Biochemist: The target is the molybdopterin synthase sulfur carrier subunit from the Terrabacteria group: MGVAGTAVTVRLPGSLREIVGGTGKIEARGETLGDVIANIEARFPGFAGRVLDEKGALRTYVTVFIGEKDARAIGGTAARIPEGAEVMLVPAMAGGQAG

The starting minibinder is: LAELERLFREAERRGDRNYMAQILYVLLERAADAAEEQGHVPPRYLRSIRRARRLLRAMDRAPPAEPLPAKEEPREQYRRLKARVRDLERRAAQ

Structure prediction before any mutation:
Amino acid sequence: MGVAGTAVTVRLPGSLREIVGGTGKIEARGETLGDVIANIEARFPGFAGRVLDEKGALRTYVTVFIGEKDARAIGGTAARIPEGAEVMLVPAMAGGQAG
Amino acid sequence: LAELERLFREAERRGDRNYMAQILYVLLERAADAAEEQGHVPPRYLRSIRRARRLLRAMDRAPPAEPLPAKEEPREQYRRLKARVRDLERRAAQ
């Protein structure tokens, strides 16, 4: 089920770009979001620790959009990656200070 | 764009400005890509740019309610969003 040819473009916020060498956009592969994170971790050690907590769940301050859907609403790390989708990792903003 | 705009309106109704900012971040990243590819900001993103400016004005008027986080990440991401909005506004005005 983890299709080797299911390519996905992953967009990273500035703070995560440092882990992957400064680029804001990387190619990865995976059937689920968890698979995509593991694919990136294998290439860039330290990535998963910034995105996942010790239990393997997405950190509460990291929001992930798969296309237009919030990954948490469709399974978190188990969320499936549609063909041609773009994945964007969005950390918390300081704006949470007011709300 | 329709689903992201729906999520934005839901966040707006509950006053979740952090999630509103996160949604706009996604929309404006897409707008920036399109502007680089096409040489101009596509009209479908103009509403998102205006919403982002409005949100930033509102957030700037509301001082921080909590101490700065141990990590500077949320502040840096907010500054990056502000810079993105300025850049897209400039490009859209040309």

Structural biologist: Every structure here is modelled, and every verdict on binding is a prediction drawn from those models, with nothing measured.

Biochemist: Does the N18Y+P64E+R75A mutant show enhanced predicted affinity over the starting design?

Structural biologist: No, diminished. In helix 2, Tyr18 keeps the hydrogen bond that Asn18 makes to the target's Met93 backbone and also leans on that residue. But the binder shifts, its Ala21 and Tyr25 leave Met93, and its Gln22 loses a hydrogen bond to the target's Pro91 backbone. Loop position 64 gives up its contact with target Gln97, while position 75 has no lasting contact either way. The ring may crowd its neighbours, though no single change can be blamed.

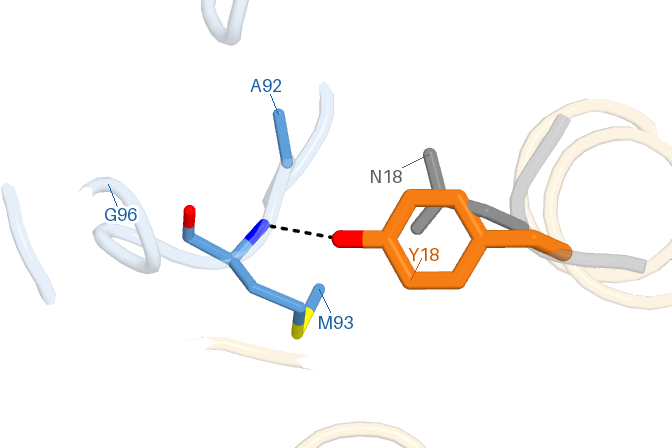
N18Y is shown near target Ala92, Met93 and Gly96, with the old side chain gray, the new one orange and target residues blue. In every panel, a dashed line is a polar contact in that particular model; the text follows the consensus of the predictions, so the two can differ.

Biochemist: In which direction is L1D+Q22L predicted to shift affinity?

Structural biologist: Sharply downward, and the model cannot place this mutant reliably. In the parent, still the starting design, Leu1 makes a backbone hydrogen bond to target Glu68, and Gln22 in helix 2 hydrogen-bonds to target Thr63 and the Pro91 backbone. Leucine's side chain cannot form such bonds, and Asp1 might repel Glu68, but both explanations are inferences.

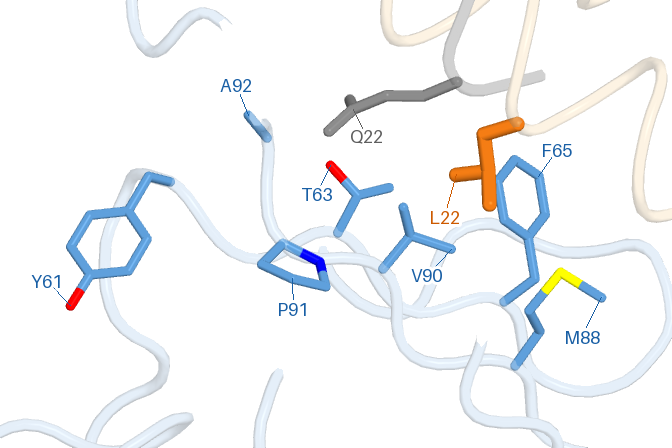
Q22L is shown with target Thr63, Val90 and Pro91.

Biochemist: Is Y25W+P74A predicted to strengthen or weaken binding?

Structural biologist: To strengthen it, so this mutant becomes the parent. In helix 2, Tyr25 lies against target Met88, Val90 and Met93, and Trp25 keeps Val90 and Met93. In helix 4, Ala74 touches Met93 as the proline does. The broader ring may suit this nonpolar surface, and alanine may relax the helix, but the contacts alone don't explain the gain.

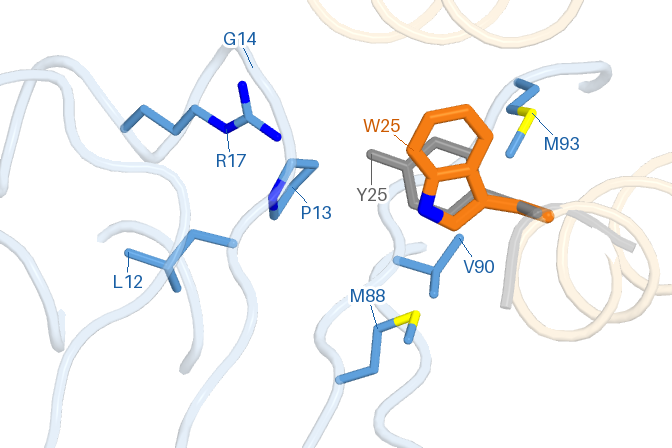
Y25W is shown among target Pro13, Met88, Val90 and Met93.

Biochemist: Do the predictions label E3G+V26I+A65K beneficial, detrimental or neutral?

Structural biologist: Strongly detrimental. Gly3 in helix 1 keeps the backbone hydrogen bond to target Glu68 but loses Glu3's packing against it. Ile26 in helix 2 retains valine's contacts with target Phe65 and Met88 and adds Val90, while loop residue Lys65 only grazes the target. The binder's Leu81 also leaves target Met93. Glycine may destabilize the helix, or isoleucine may fit poorly, but these contacts hardly account for so large a drop.

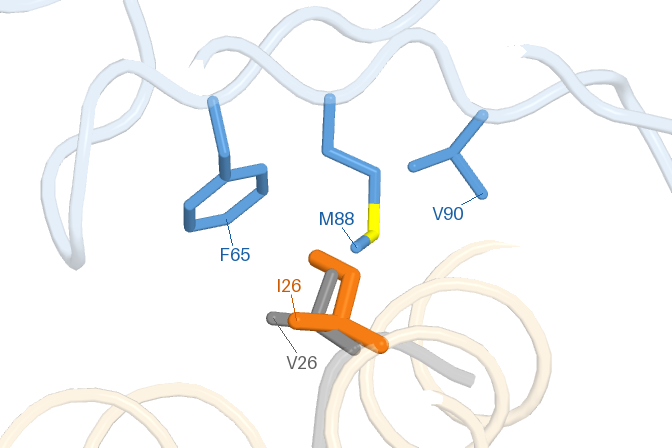
V26I is shown beside target Phe65, Met88 and Val90.

Biochemist: Would you expect P64I+Q77I to loosen the binder's hold?

Structural biologist: Yes, the model has it loosening. Ile64 gives the loop a contact with target Ala94, and Ile77 in helix 4 meets target Pro91 and Met93 just as Gln77 does. Elsewhere, the binder's Trp25, Arg30 and Pro69 lose contact with target Met93, Glu68 and Tyr61, respectively. The added hydrophobic groups seem to disturb more than they contribute.

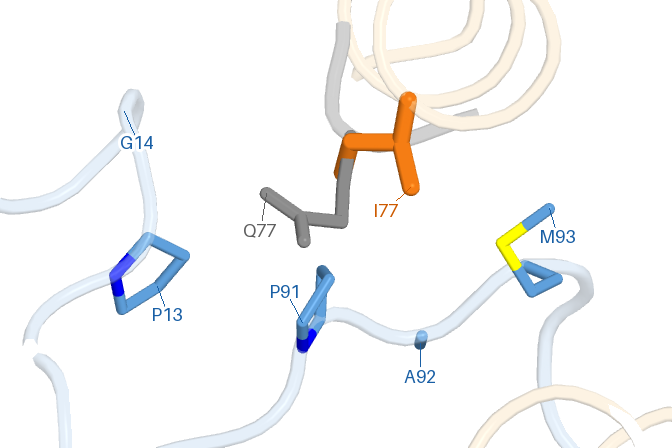
Q77I is shown near target Pro13, Pro91 and Met93.

Biochemist: Is predicted affinity enhanced in E29H+D60H+L81M?

Structural biologist: No, it is diminished. Glu29 in helix 2 forms a salt bridge with target Arg11. His29 still rests on target Met88 but loses that bridge, a plausible cost since histidine carries no negative charge. Position 60 in helix 3 hardly engages the target before or after, and Met81 in helix 4 keeps leucine's contact with target Met93.

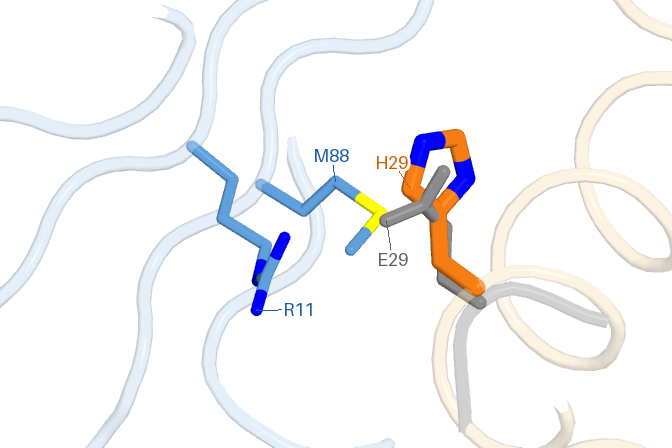
E29H is shown with target Arg11 and Met88.

Biochemist: Which way does Q22V+P69I move predicted affinity?

Structural biologist: Downward. Val22 touches target Thr63 and Val90, but gives up glutamine's hydrogen bonds to Thr63 and the backbone of Val90 and Pro91. In the loop, Ile69 keeps proline's contact with target Tyr61 and adds Ala92, while the binder's Ala74 leaves target Met93. The extra packing apparently cannot replace the polar bonds.

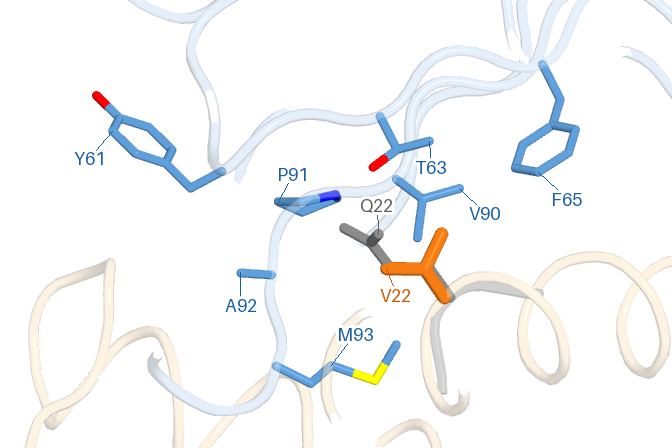
Q22V is shown with target Thr63, Val90 and Pro91.

Biochemist: Should Q22Y+A74Y+Q77W strengthen or weaken modelled binding?

Structural biologist: It is predicted to weaken it greatly. Tyr22 trades glutamine's hydrogen bonds for one to the target's Met93 backbone, while Tyr74 and Trp77 touch the same target residues as their predecessors. The binder moves, and its Asn18 and Trp25 lose their hold on Met93. With all these rings converging on one methionine, crowding is a reasonable guess.

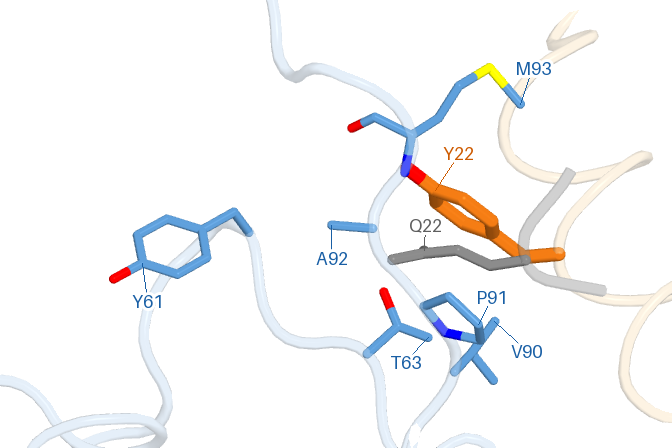
Q22Y is shown near target Thr63, Val90 and Met93.

Biochemist: What is the predicted label for Q22M+A74E?

Structural biologist: Detrimental. Met22 lies along target Thr63, Val90, Pro91 and Ala92 but makes none of glutamine's hydrogen bonds. Glu74 adds contact with Ala92 and a backbone hydrogen bond with target Ala94, yet the binder shifts and its Pro69 leaves target Tyr61. Each replacement of Gln22 so far fares worse, suggesting that its amide matters, although each comes with other changes.

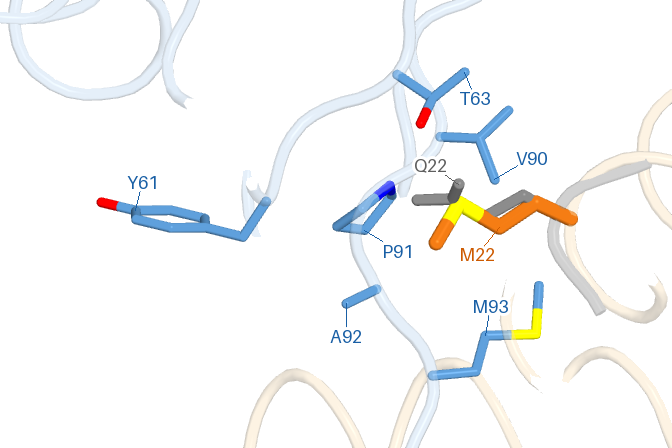
Q22M is shown against target Thr63, Val90, Pro91 and Ala92.

Biochemist: Is W25Y+A74L+Y78F expected to loosen the hold?

Structural biologist: Yes, a looser hold is predicted. Tyr25 regains target Met88 but loses Met93. In helix 4, Leu74 also loses Met93, and Phe78 lacks even tyrosine's faint contact with it. The binder settles differently, with its Asn18 no longer bonded to the Met93 backbone. This fits a preference for Trp25 with Ala74, without separating their roles.

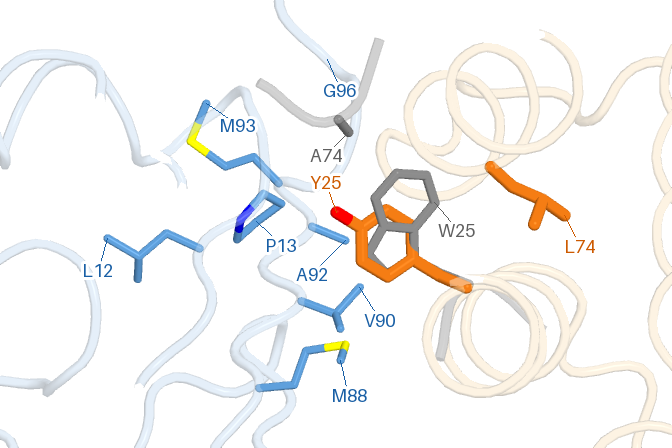
W25Y and A74L are shown with target Met88, Val90 and Met93.

Biochemist: Does E29D+E66W+P69R show enhanced affinity in the model?

Structural biologist: No, diminished. Asp29 preserves both the salt bridge to target Arg11 and the contact with Met88. In the loop, Trp66 spreads over target Ala92, Met93 and Ala94, whereas Glu66 only brushes Gly95 and Gly96. Arg69, however, loses proline's contact with target Tyr61. That loss, or a change in loop shape, could be responsible.

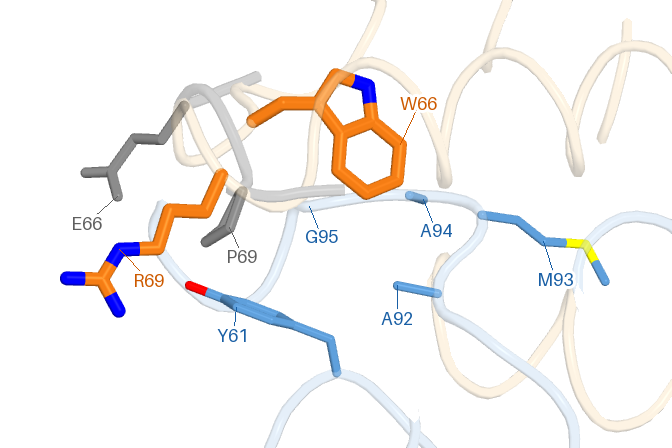
E66W and P69R are shown near target Tyr61, Ala92, Met93 and Ala94.

Biochemist: Predict the direction in which I23V+E66P shifts affinity.

Structural biologist: Upward; affinity likely rises, and this is the new parent. In helix 2, the smaller Val23 settles against target Phe65, which Ile23 only skims. Pro66 itself scarcely meets the target, but the binder's neighbouring Ala65 gains a backbone hydrogen bond with target Gly95, and its Pro67 reaches target Ala94. Proline may stiffen the loop in a useful shape. The gain comes despite Trp25 losing target Met93.

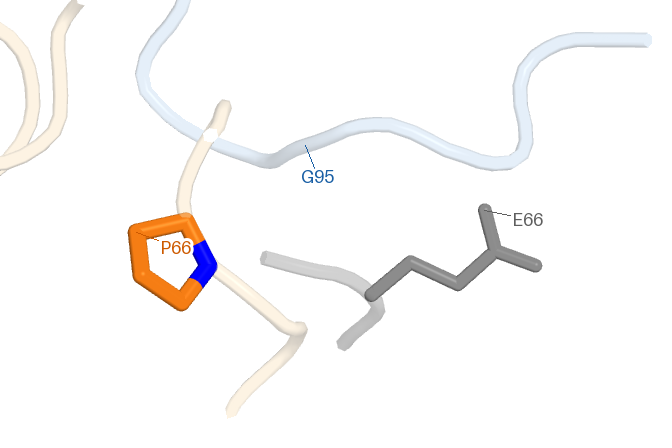
E66P is shown beside target Gly95, with the old binder laid onto the new pose.

Biochemist: Is L1M+P67W+R80E predicted to strengthen or weaken binding?

Structural biologist: To strengthen it, and the mutant takes over as parent. In helix 4, Arg80 sits near the like-charged target Arg17, whereas Glu80 forms a salt bridge with it and a hydrogen bond to the target's Gly14 backbone. Met1 keeps the backbone bond to target Glu68, and Trp67 gives up proline's contacts with Ala94 and Gly95, only grazing Tyr61. The binder shifts, bringing its Trp25 onto target Pro13 and its Ala74 into a backbone bond with Ala94. Charge reversal is the likeliest explanation, though it isn't isolated.

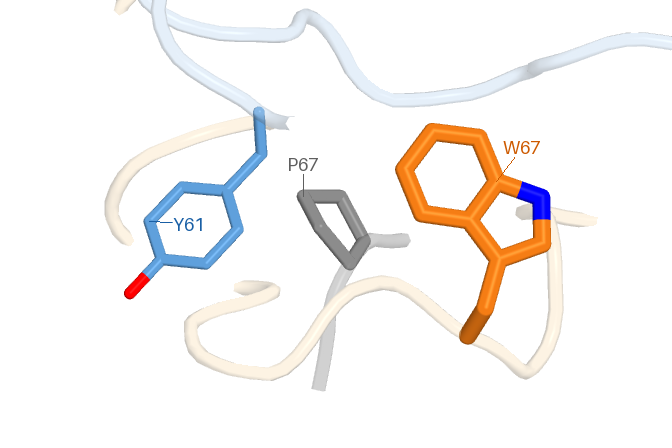
P67W is shown near target Tyr61, with the old binder laid onto the new pose.

Biochemist: Is W67P+A74P+E80R predicted to be beneficial, detrimental or neutral?

Structural biologist: Detrimental. Pro67 meets target Tyr61 and Ala92, and Pro74 keeps alanine's contacts while adding Ala92. But Arg80 forfeits the salt bridge and the bond to target Gly14, and again faces Arg17's positive charge. The binder's Trp25 and Gln77 also leave target Pro13. This supports an acid at position 80, with the caveat that both prolines return too.

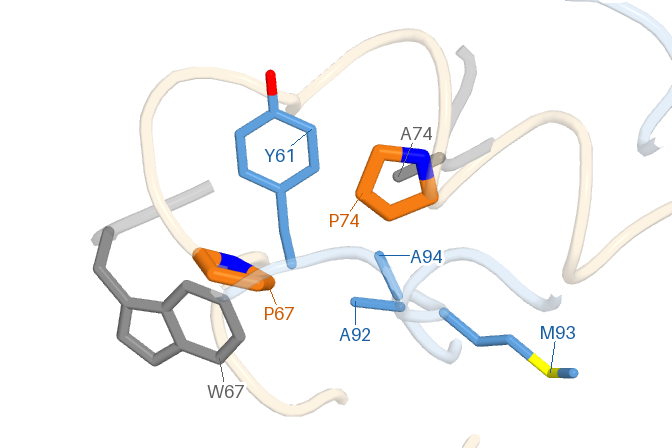
A74P and W67P are shown with target Tyr61, Ala92, Met93 and Ala94.

Biochemist: Would you expect A2P+L68F+R75F to loosen the hold?

Structural biologist: No, the predicted hold is about the same, so the parent stays. Pro2 in helix 1, like alanine, only brushes target Glu68. Phe68 in the loop and Phe75 in helix 4 turn faint contacts into firmer ones with target Ala92 and Ala94, respectively. Those small side chains may offer a ring little surface to bury.

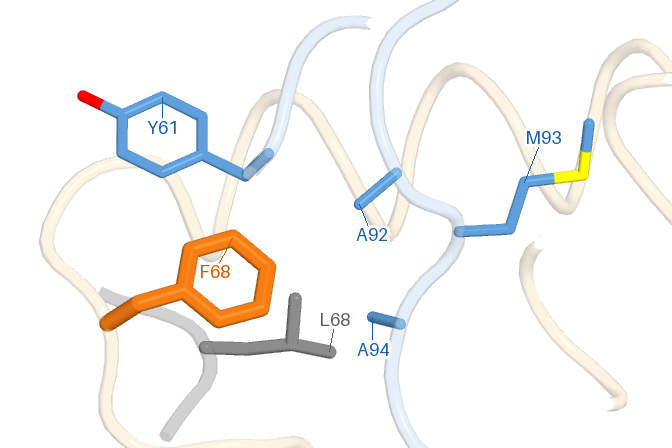
L68F is shown near target Tyr61, Ala92 and Met93.

Biochemist: Does N18E+M59V show enhanced predicted affinity over the parent?

Structural biologist: No, diminished. Glu18 retains asparagine's contact with target Ala92 and a hydrogen bond to the Met93 backbone, and Val59 in helix 3 sits more firmly against target Gly95. Meanwhile, the binder's Val23 leaves target Phe65 and its Gln77 leaves target Pro13. An unpaired charge at position 18 may be costly, but the local contacts don't settle it.

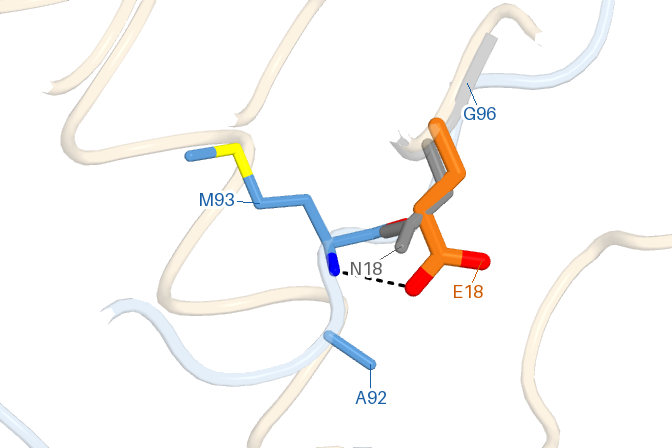
N18E is shown with target Ala92, Met93 and Gly96.

Biochemist: Which design is best overall?

Structural biologist: The one carrying L1M+I23V+Y25W+E66P+P67W+P74A+R80E. It is predicted to bind far better than the starting design, with a confidently modelled interface: MAELERLFREAERRGDRNYMAQVLWVLLERAADAAEEQGHVPPRYLRSIRRARRLLRAMDRAPPAPWLPAKEEAREQYRELKARVRDLERRAAQ

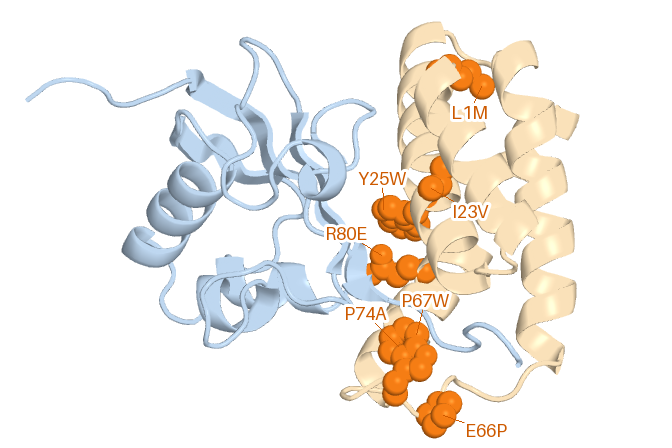
The whole final complex is shown with the target pale blue, the binder pale orange and side chains that differ from the start as orange spheres.

Biochemist: What does this target want from a binder?

Structural biologist: The predictions favor a hydrophobic centre with well-placed polar partners, mostly on helices 2 and 4. On the binder, that means valines at 23 and 26 against target Phe65, tryptophan at 25 against Pro13 and Val90, and a small Ala74 joining Gln77, Tyr78 and Leu81 around Met93. Gln22 supplies an amide for target Thr63 and the nearby backbone, and Asn18 bonds to the Met93 backbone.

They also favor acids facing the target's arginines: Glu29 and Asp33 at Arg11, Glu73 at Arg50, and Glu80 at Arg17. The binder's N-terminus and Arg30 hold target Glu68, and its Tyr19 bonds to Asp70. In the loop, Pro66 may set the shape while Pro69 rests on target Tyr61.

Because the changes come in groups, these preferences are inferences. The models argue against replacing Gln22 with hydrophobic or aromatic residues, removing the charge at 29, putting arginine opposite Arg17, or crowding rings around Met93. Extra contact alone is no sign of better predicted binding.